# Editing an antibody Fv against a Paenibacillaceae glyoxalase-family protein

The binder covers a largely polar surface made of a short strand, the loop that follows it, and neighbouring pieces of helix and strand. Acidic side chains dot this patch, alongside histidines and an exposed phenylalanine. It belongs to a glyoxalase/fosfomycin resistance/dioxygenase domain-containing protein from Paenibacillaceae, and the sequence shown may be just one domain.

Target sequence: MKRRKTKPQFVISRQSFFVSEHERTLRYYGNLGFSCDESFGFVHRDGFEIIIHETKNTSDIRPNYPSHGQDALDIFSMVNGVESLYEEFKSKGAEFRYQLRITEYGMKEFAIQDPDGYSIGFGESLND

Starting Fv: VH: QVQLVQSGAEVKKPGASVKVSCKASGYTFTFYAISWVRQAPGQGLEWMGWIHPQRGETNYAQKLQGRVTMTTDTSTSTAYMELRSLRSDDTAVYYCARIKGSRSYRFDLWGRGTLVTVSS VL: DIQMTQSPSSVSASVGDRVTITCRASQGIDDKLAWYQQKPGKAPKLLIYAADSLQSGVPSRFSGSGSGTDFTLTISSLQPEDFATYYCQQSDSEPWTFGGGTKVEIK

All structures and binding outcomes here come from computation, with nothing measured. Residues are numbered sequentially along each chain, without an antibody numbering scheme. Each candidate is compared with the parent sequence, meaning the best design so far.

At the start, heavy CDR-H1 and CDR-H2 lie along target Cys36 to Phe40. CDR-H3 meets the same stretch and extends to target His22, Glu23 and Glu54, while light Asp52 and Ser53 engage target Lys56.

## 1. Heavy Tyr105Met

With heavy Tyr105Met, predicted binding is essentially unchanged. Methionine rests against target Phe40 as the tyrosine did, suggesting that this CDR-H3 contact does not require a ring. Nearby, heavy Ser102 gains a hydrogen bond to target His22, while heavy Phe31 loses touch with target Cys36. The parent sequence stays as it is.

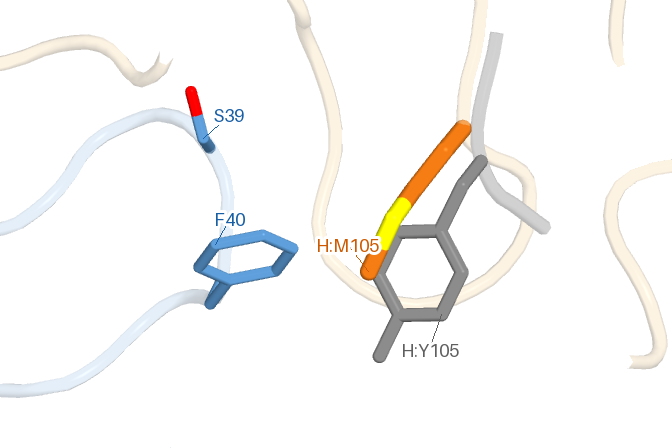
Heavy Tyr105Met near target Ser39 and Phe40, with the old side chain in gray, the new one in orange and target residues in blue. Throughout, dashed lines are the polar contacts of just the one model drawn; the text follows the consensus of the predictions, so the two can differ.

## 2. Heavy Phe31Met

The heavy Phe31Met candidate is predicted to bind more tightly. Both side chains lie against target Cys36 and Glu38, and the backbone hydrogen bond from this CDR-H1 position to Glu38 persists. Heavy Tyr105 also picks up contact with target Ser39. The contacts hardly explain the gain, though flexible methionine may fit this spot more comfortably than a rigid ring. Met31 enters the parent sequence.

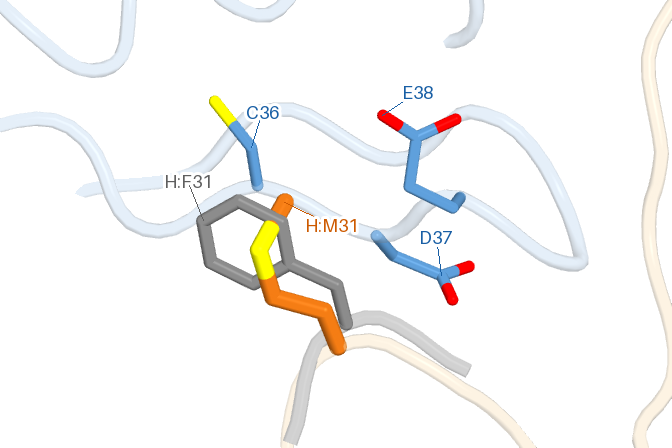
Heavy Phe31Met beside target Cys36, Asp37 and Glu38.

## 3. Heavy Tyr32Ile

Heavy Tyr32Ile weakens predicted binding. Isoleucine still touches target Glu38, but heavy Gln54 loses its hydrogen bond to the target Cys36 backbone, and heavy Gly101 loses one to target Ser39. New bonds to target Ile52 and Lys56 apparently do not compensate. The tyrosine may help position the surrounding loops, and it is retained.

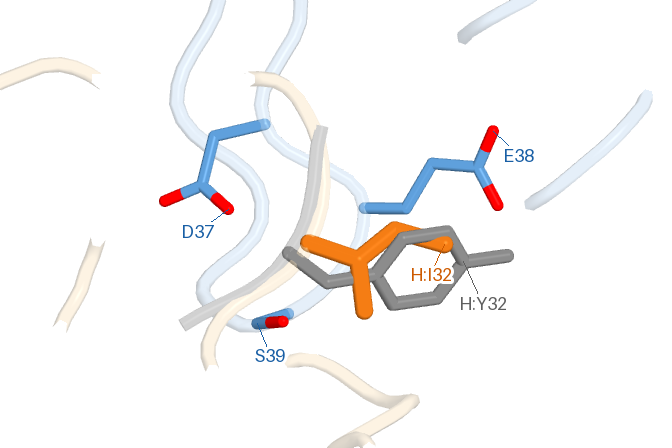
Heavy Tyr32Ile with target Asp37, Glu38 and Ser39.

## 4. Heavy Tyr105Val/Arg106Ala

Heavy Tyr105Val/Arg106Ala is predicted to bind more tightly than the parent sequence. Valine keeps the tyrosine's contact with target Phe40 and gives up the one with Ser39. Neither arginine nor alanine at heavy 106 touches the target consistently. Elsewhere, heavy Arg55 gains a hydrogen bond to target His44, and heavy Ser102 eases away from target His22 and Glu54.

Smaller side chains may let CDR-H3 settle better, but neither edit is tested alone, so the credit belongs to the pair. Both are carried forward with Met31.

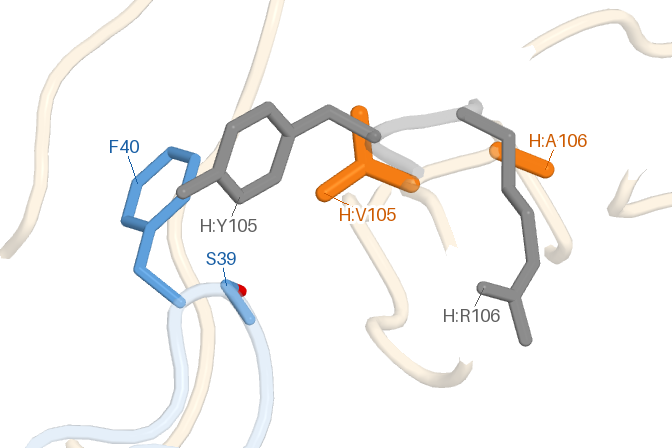
Heavy Tyr105Val/Arg106Ala, shown with target Ser39 and Phe40.

## 5. Heavy Ile99Thr/Gly101Glu

Predicted binding falls sharply with heavy Ile99Thr/Gly101Glu. Threonine preserves the backbone hydrogen bond to target Ser39 but loses isoleucine's hold on Phe40. Glu101 reaches that ring and adds backbone bonds to target His22 and Ser39, yet it brings negative charge close to an acidic patch. Between the two edits, heavy Lys100 loses its salt bridge to target Glu38. Either edit could be responsible, and both are dropped.

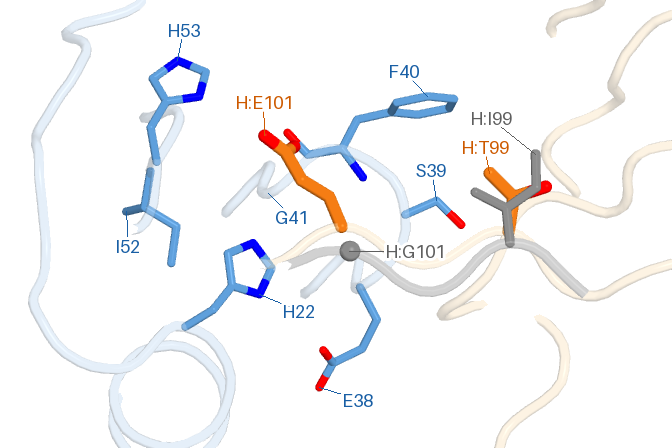
Heavy Ile99Thr/Gly101Glu among target His22, Glu38, Ser39 and Phe40.

## 6. Heavy Lys100Gly/Ser102Thr

The heavy Lys100Gly/Ser102Thr candidate is predicted to bind much more weakly. Lysine forms salt bridges with target Glu23 and Glu38, whereas glycine only grazes Glu38 and Ser39. Position 102 stays at the margin, brushing target His22 as either serine or threonine. Losing the positive charge between the glutamates is the likelier cause, although the paired edit cannot establish that. The parent sequence stands.

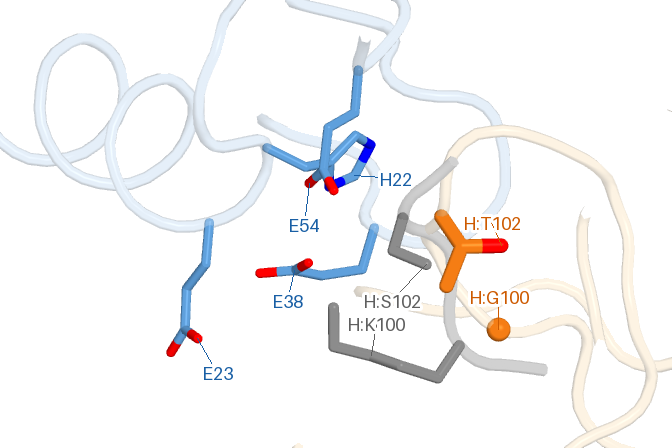
Heavy Lys100Gly/Ser102Thr with target His22, Glu23, Glu38 and Glu54.

## 7. Heavy Gly101Leu

Heavy Gly101Leu is predicted to bind more weakly. Leucine keeps glycine's backbone bond to target Glu38, adds one to His22, and presses against His22, Ser39 and Phe40. Extra contact is therefore no guarantee of improvement. Glycine can adopt backbone angles that other residues find costly, and CDR-H3 may depend on that freedom here. Gly101 stays.

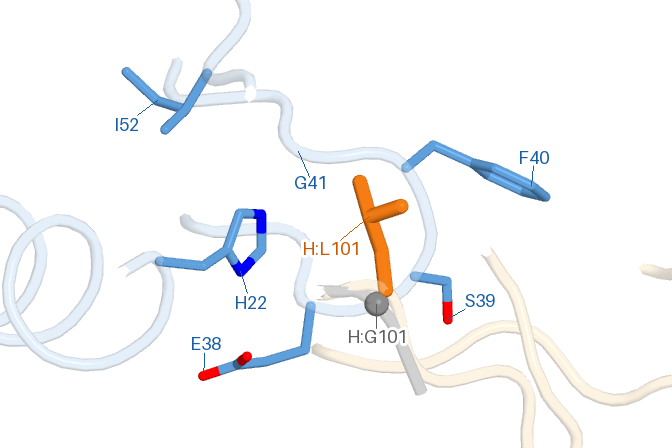
Heavy Gly101Leu amid target His22, Glu38, Ser39 and Phe40.

## 8. Heavy Ser102Phe

Weaker binding is predicted for heavy Ser102Phe. Like serine, the phenylalanine only skims target His22 and Glu54, so the contacts offer no clear explanation. A large hydrophobic ring at this polar edge may simply have nowhere to bury itself. The parent sequence keeps its serine.

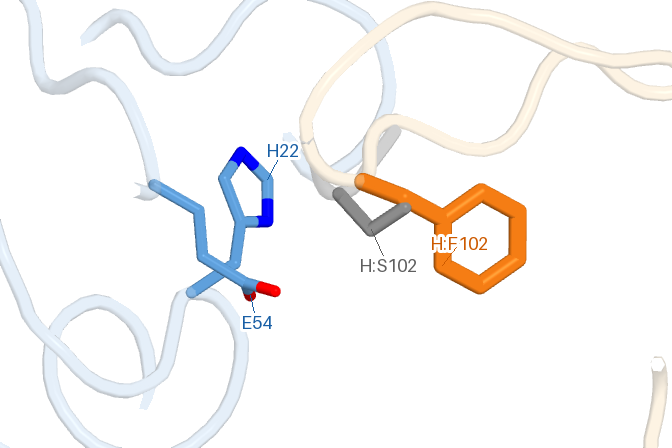
Heavy Ser102Phe near target His22 and Glu54.

## 9. Heavy Met31Tyr/Ala33Phe

With heavy Met31Tyr/Ala33Phe, the Fv is predicted to bind more weakly. Tyr31 retains the backbone bond to target Glu38 but loses methionine's snug contact with Cys36 and Glu38. Phe33 spreads beyond alanine's footprint to lie against target Asp37, Ser39 and Phe40. Meanwhile, heavy His52 loses its hydrogen bond to Asp37 and its packing against Asp37 and Phe40. The new ring at 33 may crowd out the histidine, though the edits cannot be separated. Neither is kept.

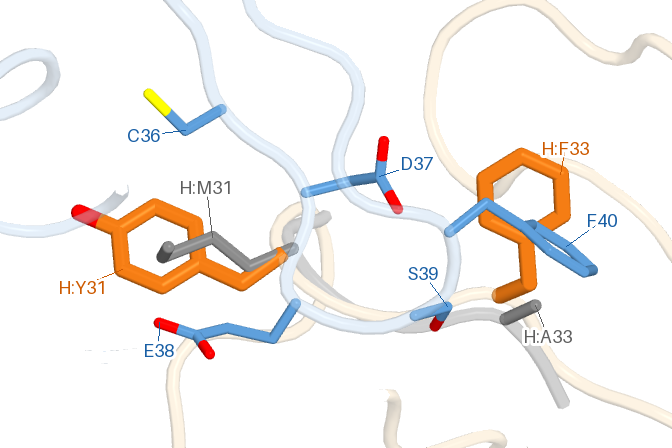
Heavy Met31Tyr/Ala33Phe along target Cys36 through Phe40.

## 10. Heavy Gly101Ala/Ser102Gln

Heavy Gly101Ala/Ser102Gln lowers predicted affinity. Alanine keeps the backbone bond to target Glu38 and gains one to His22, as leucine did. Glutamine, like serine, makes only glancing contact with target His22 and Glu54. No lost contact accounts for the result. Even a methyl group may be unwelcome at 101, but glutamine could share the blame. The parent sequence is unchanged.

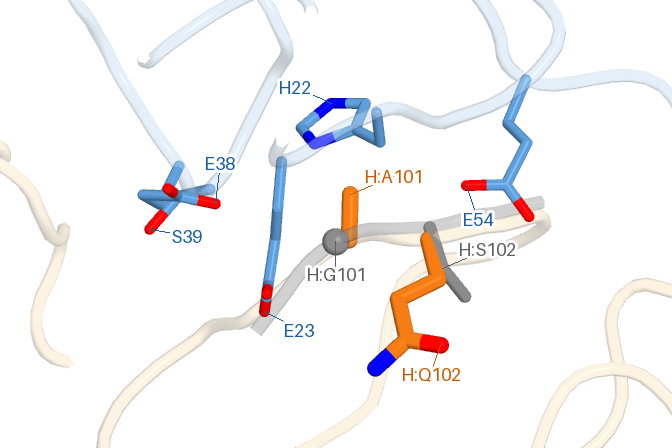
Heavy Gly101Ala/Ser102Gln with target His22, Glu23, Glu38, Ser39 and Glu54.

## 11. Heavy Arg103Lys

The heavy Arg103Lys candidate is predicted to bind more weakly. Arginine in this CDR-H3 position lies across target Glu54, Thr55 and Lys56, despite sharing a positive charge with Lys56. Lysine keeps that unfavorable pairing and no longer reaches Thr55. Since the charge is conserved, arginine's length and broad guanidinium group probably matter. Arg103 remains.

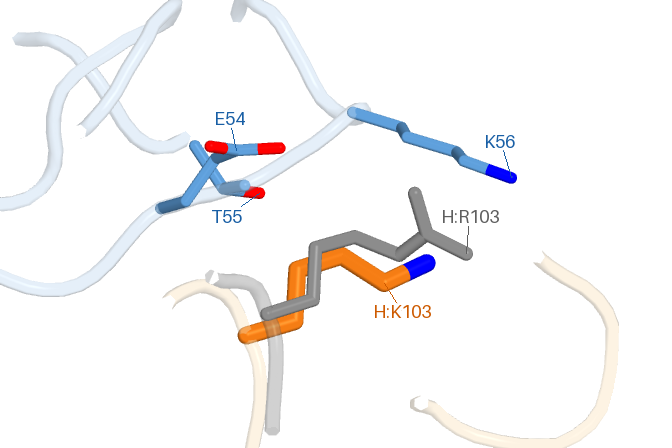
Heavy Arg103Lys against target Glu54, Thr55 and Lys56.

## 12. Heavy Ile99Pro

Heavy Ile99Pro is predicted to bind far more weakly. Proline maintains the contacts with target Ser39 but, like threonine, loses Phe40. Heavy Lys100 again gives up its salt bridge to target Glu38, and heavy Arg103 leaves target Glu54. New contacts from heavy Ser102 to target Phe40, Ile52 and His53 suggest a shifted loop. Isoleucine plausibly both covers the ring and steadies CDR-H3, and it stays in the parent sequence.

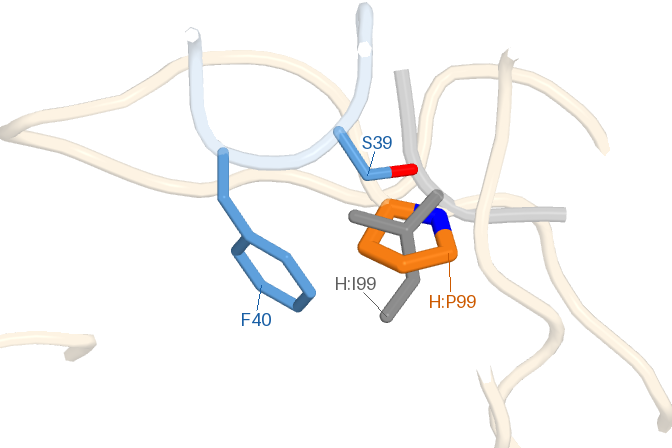
Heavy Ile99Pro beside target Ser39 and Phe40.

## 13. Heavy Ala33Asn/Val105Tyr

For heavy Ala33Asn/Val105Tyr, the prediction is weaker binding. Both new side chains keep contact with target Phe40 and extend to Ser39, and heavy Arg103 gains a salt bridge to target Glu54. However, heavy His52 no longer lies against target Asp37 and Phe40, and heavy Gln54 loses its bond to the target Cys36 backbone. His52 has now been disturbed in both candidates that enlarge position 33, which hints at crowding, though the returning tyrosine may also contribute. Both edits are discarded.

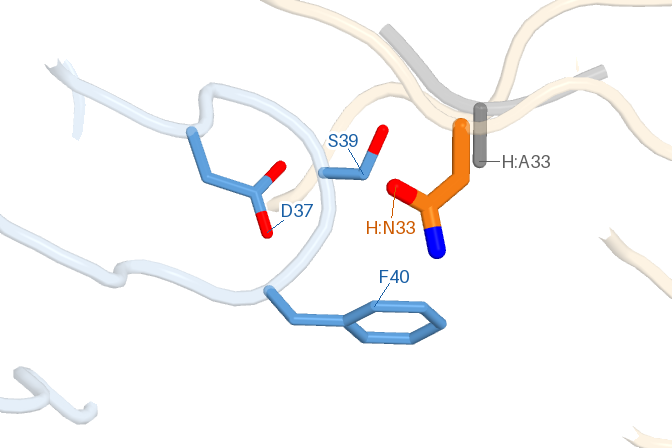
Heavy Ala33Asn with target Asp37, Ser39 and Phe40.

## 14. Heavy Arg103Tyr

Heavy Arg103Tyr brings a large drop in predicted binding. The modelled complex does not settle into a reliable arrangement, so tyrosine's contacts cannot be compared with arginine's along target Glu54, Thr55 and Lys56. Together with the lysine result, this suggests that both arginine's shape and its charge suit the site. The parent sequence keeps Arg103.

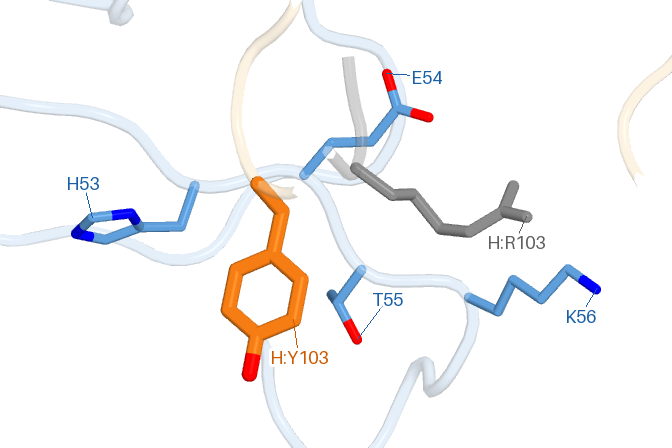
Heavy Arg103Tyr laid onto the parent sequence's pose, near target His53, Glu54, Thr55 and Lys56.

## 15. Heavy Gly101Arg/Arg103Lys

The heavy Gly101Arg/Arg103Lys candidate is predicted to bind much more weakly. Arg101 keeps the backbone bond to target Glu38, adds hydrogen bonds to His22, Phe40 and His53, and lies along Ser39 and Phe40. Lys103 again misses target Thr55, and heavy Lys100 loses its salt bridge to target Glu38. The drop exceeds that of Arg103Lys alone, so Arg101 appears to add harm, perhaps by distorting the loop. Neither edit is carried forward.

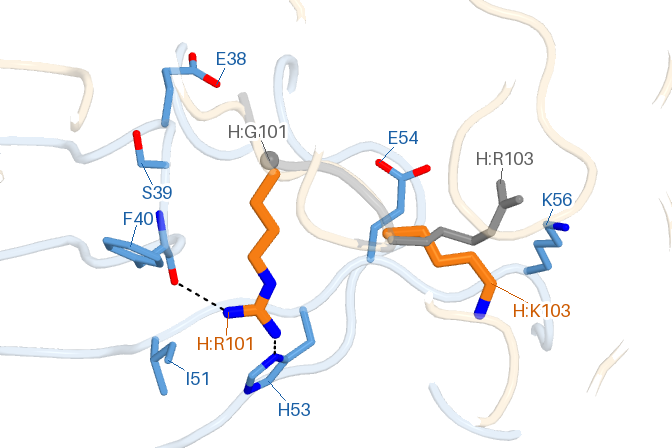
Heavy Gly101Arg/Arg103Lys with target Glu38, Ser39, Phe40, His53, Glu54 and Lys56.

## 16. Heavy Trp50Met/Gly101Lys

Heavy Trp50Met/Gly101Lys is predicted to bind more weakly. Methionine in CDR-H2 still meets target Phe40, as tryptophan did. Lys101 adds hydrogen bonds to target His22, Phe40, Ile52 and His53, but heavy Ala33 loses contact with Phe40 and heavy Lys100 no longer rests against target Glu23. The result fits a preference for glycine at 101, leaving the effect of Met50 unresolved. The parent sequence is retained.

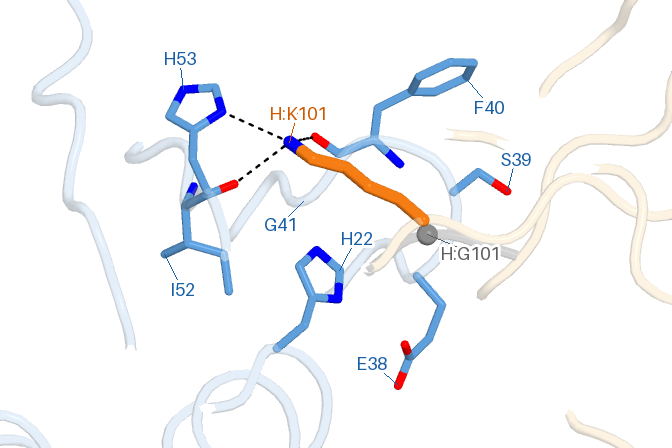
Heavy Gly101Lys among target His22, Glu38, Ser39, Phe40, Ile52 and His53.

## The resulting design and what the target wants

The best design is candidate 4, carrying heavy Phe31Met/Tyr105Val/Arg106Ala. It is predicted to bind far more tightly than the starting Fv, and its modelled interface is of moderate confidence.

Final Fv: VH: QVQLVQSGAEVKKPGASVKVSCKASGYTFTMYAISWVRQAPGQGLEWMGWIHPQRGETNYAQKLQGRVTMTTDTSTSTAYMELRSLRSDDTAVYYCARIKGSRSVAFDLWGRGTLVTVSS VL: DIQMTQSPSSVSASVGDRVTITCRASQGIDDKLAWYQQKPGKAPKLLIYAADSLQSGVPSRFSGSGSGTDFTLTISSLQPEDFATYYCQQSDSEPWTFGGGTKVEIK

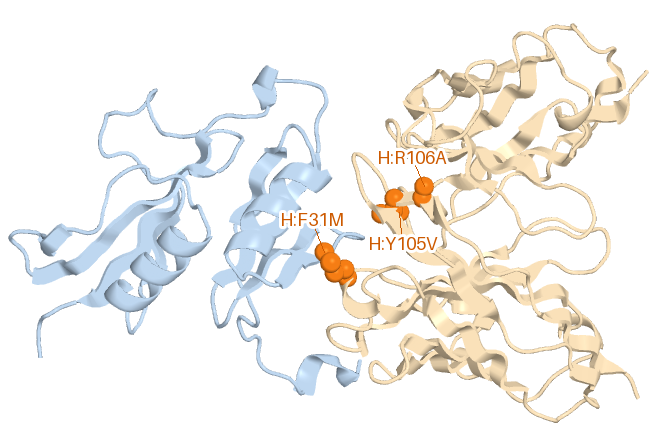
The final complex, with the target in pale blue, the binder in pale orange and side chains that differ from the start as orange spheres.

The predictions favor a binder built around target Cys36 to Phe40. Heavy Ala33, Trp50, His52, Ile99 and Val105, together with light Trp96, surround the Phe40 ring, while the backbones of heavy 31, 33, 99 and 101 hydrogen-bond to target Glu38 and Ser39. Methionine is preferred at heavy 31, tyrosine at 32 and hydrophobic isoleucine at 99. Small Val105 and Ala106 are favored as a pair.

Around that core, the models favor complementary charges. Heavy Lys100 bridges target Glu23 and Glu38, and every candidate seen to lose the Glu38 bridge is predicted to bind much more weakly. Heavy 103 is best left as arginine, lying along target Glu54 to Lys56. Heavy Arg55 pairs with target Glu49, and light Asp52 with target Lys56, though neither position is tested by an edit.

The predictions argue against any side chain at heavy 101, a bulky ring at 102, proline at 99 and, less certainly, anything larger than alanine at 33. On this surface, added contacts repeatedly come with weaker predicted binding, so preserving the shape of CDR-H3 and its salt bridges appears to matter more than filling space.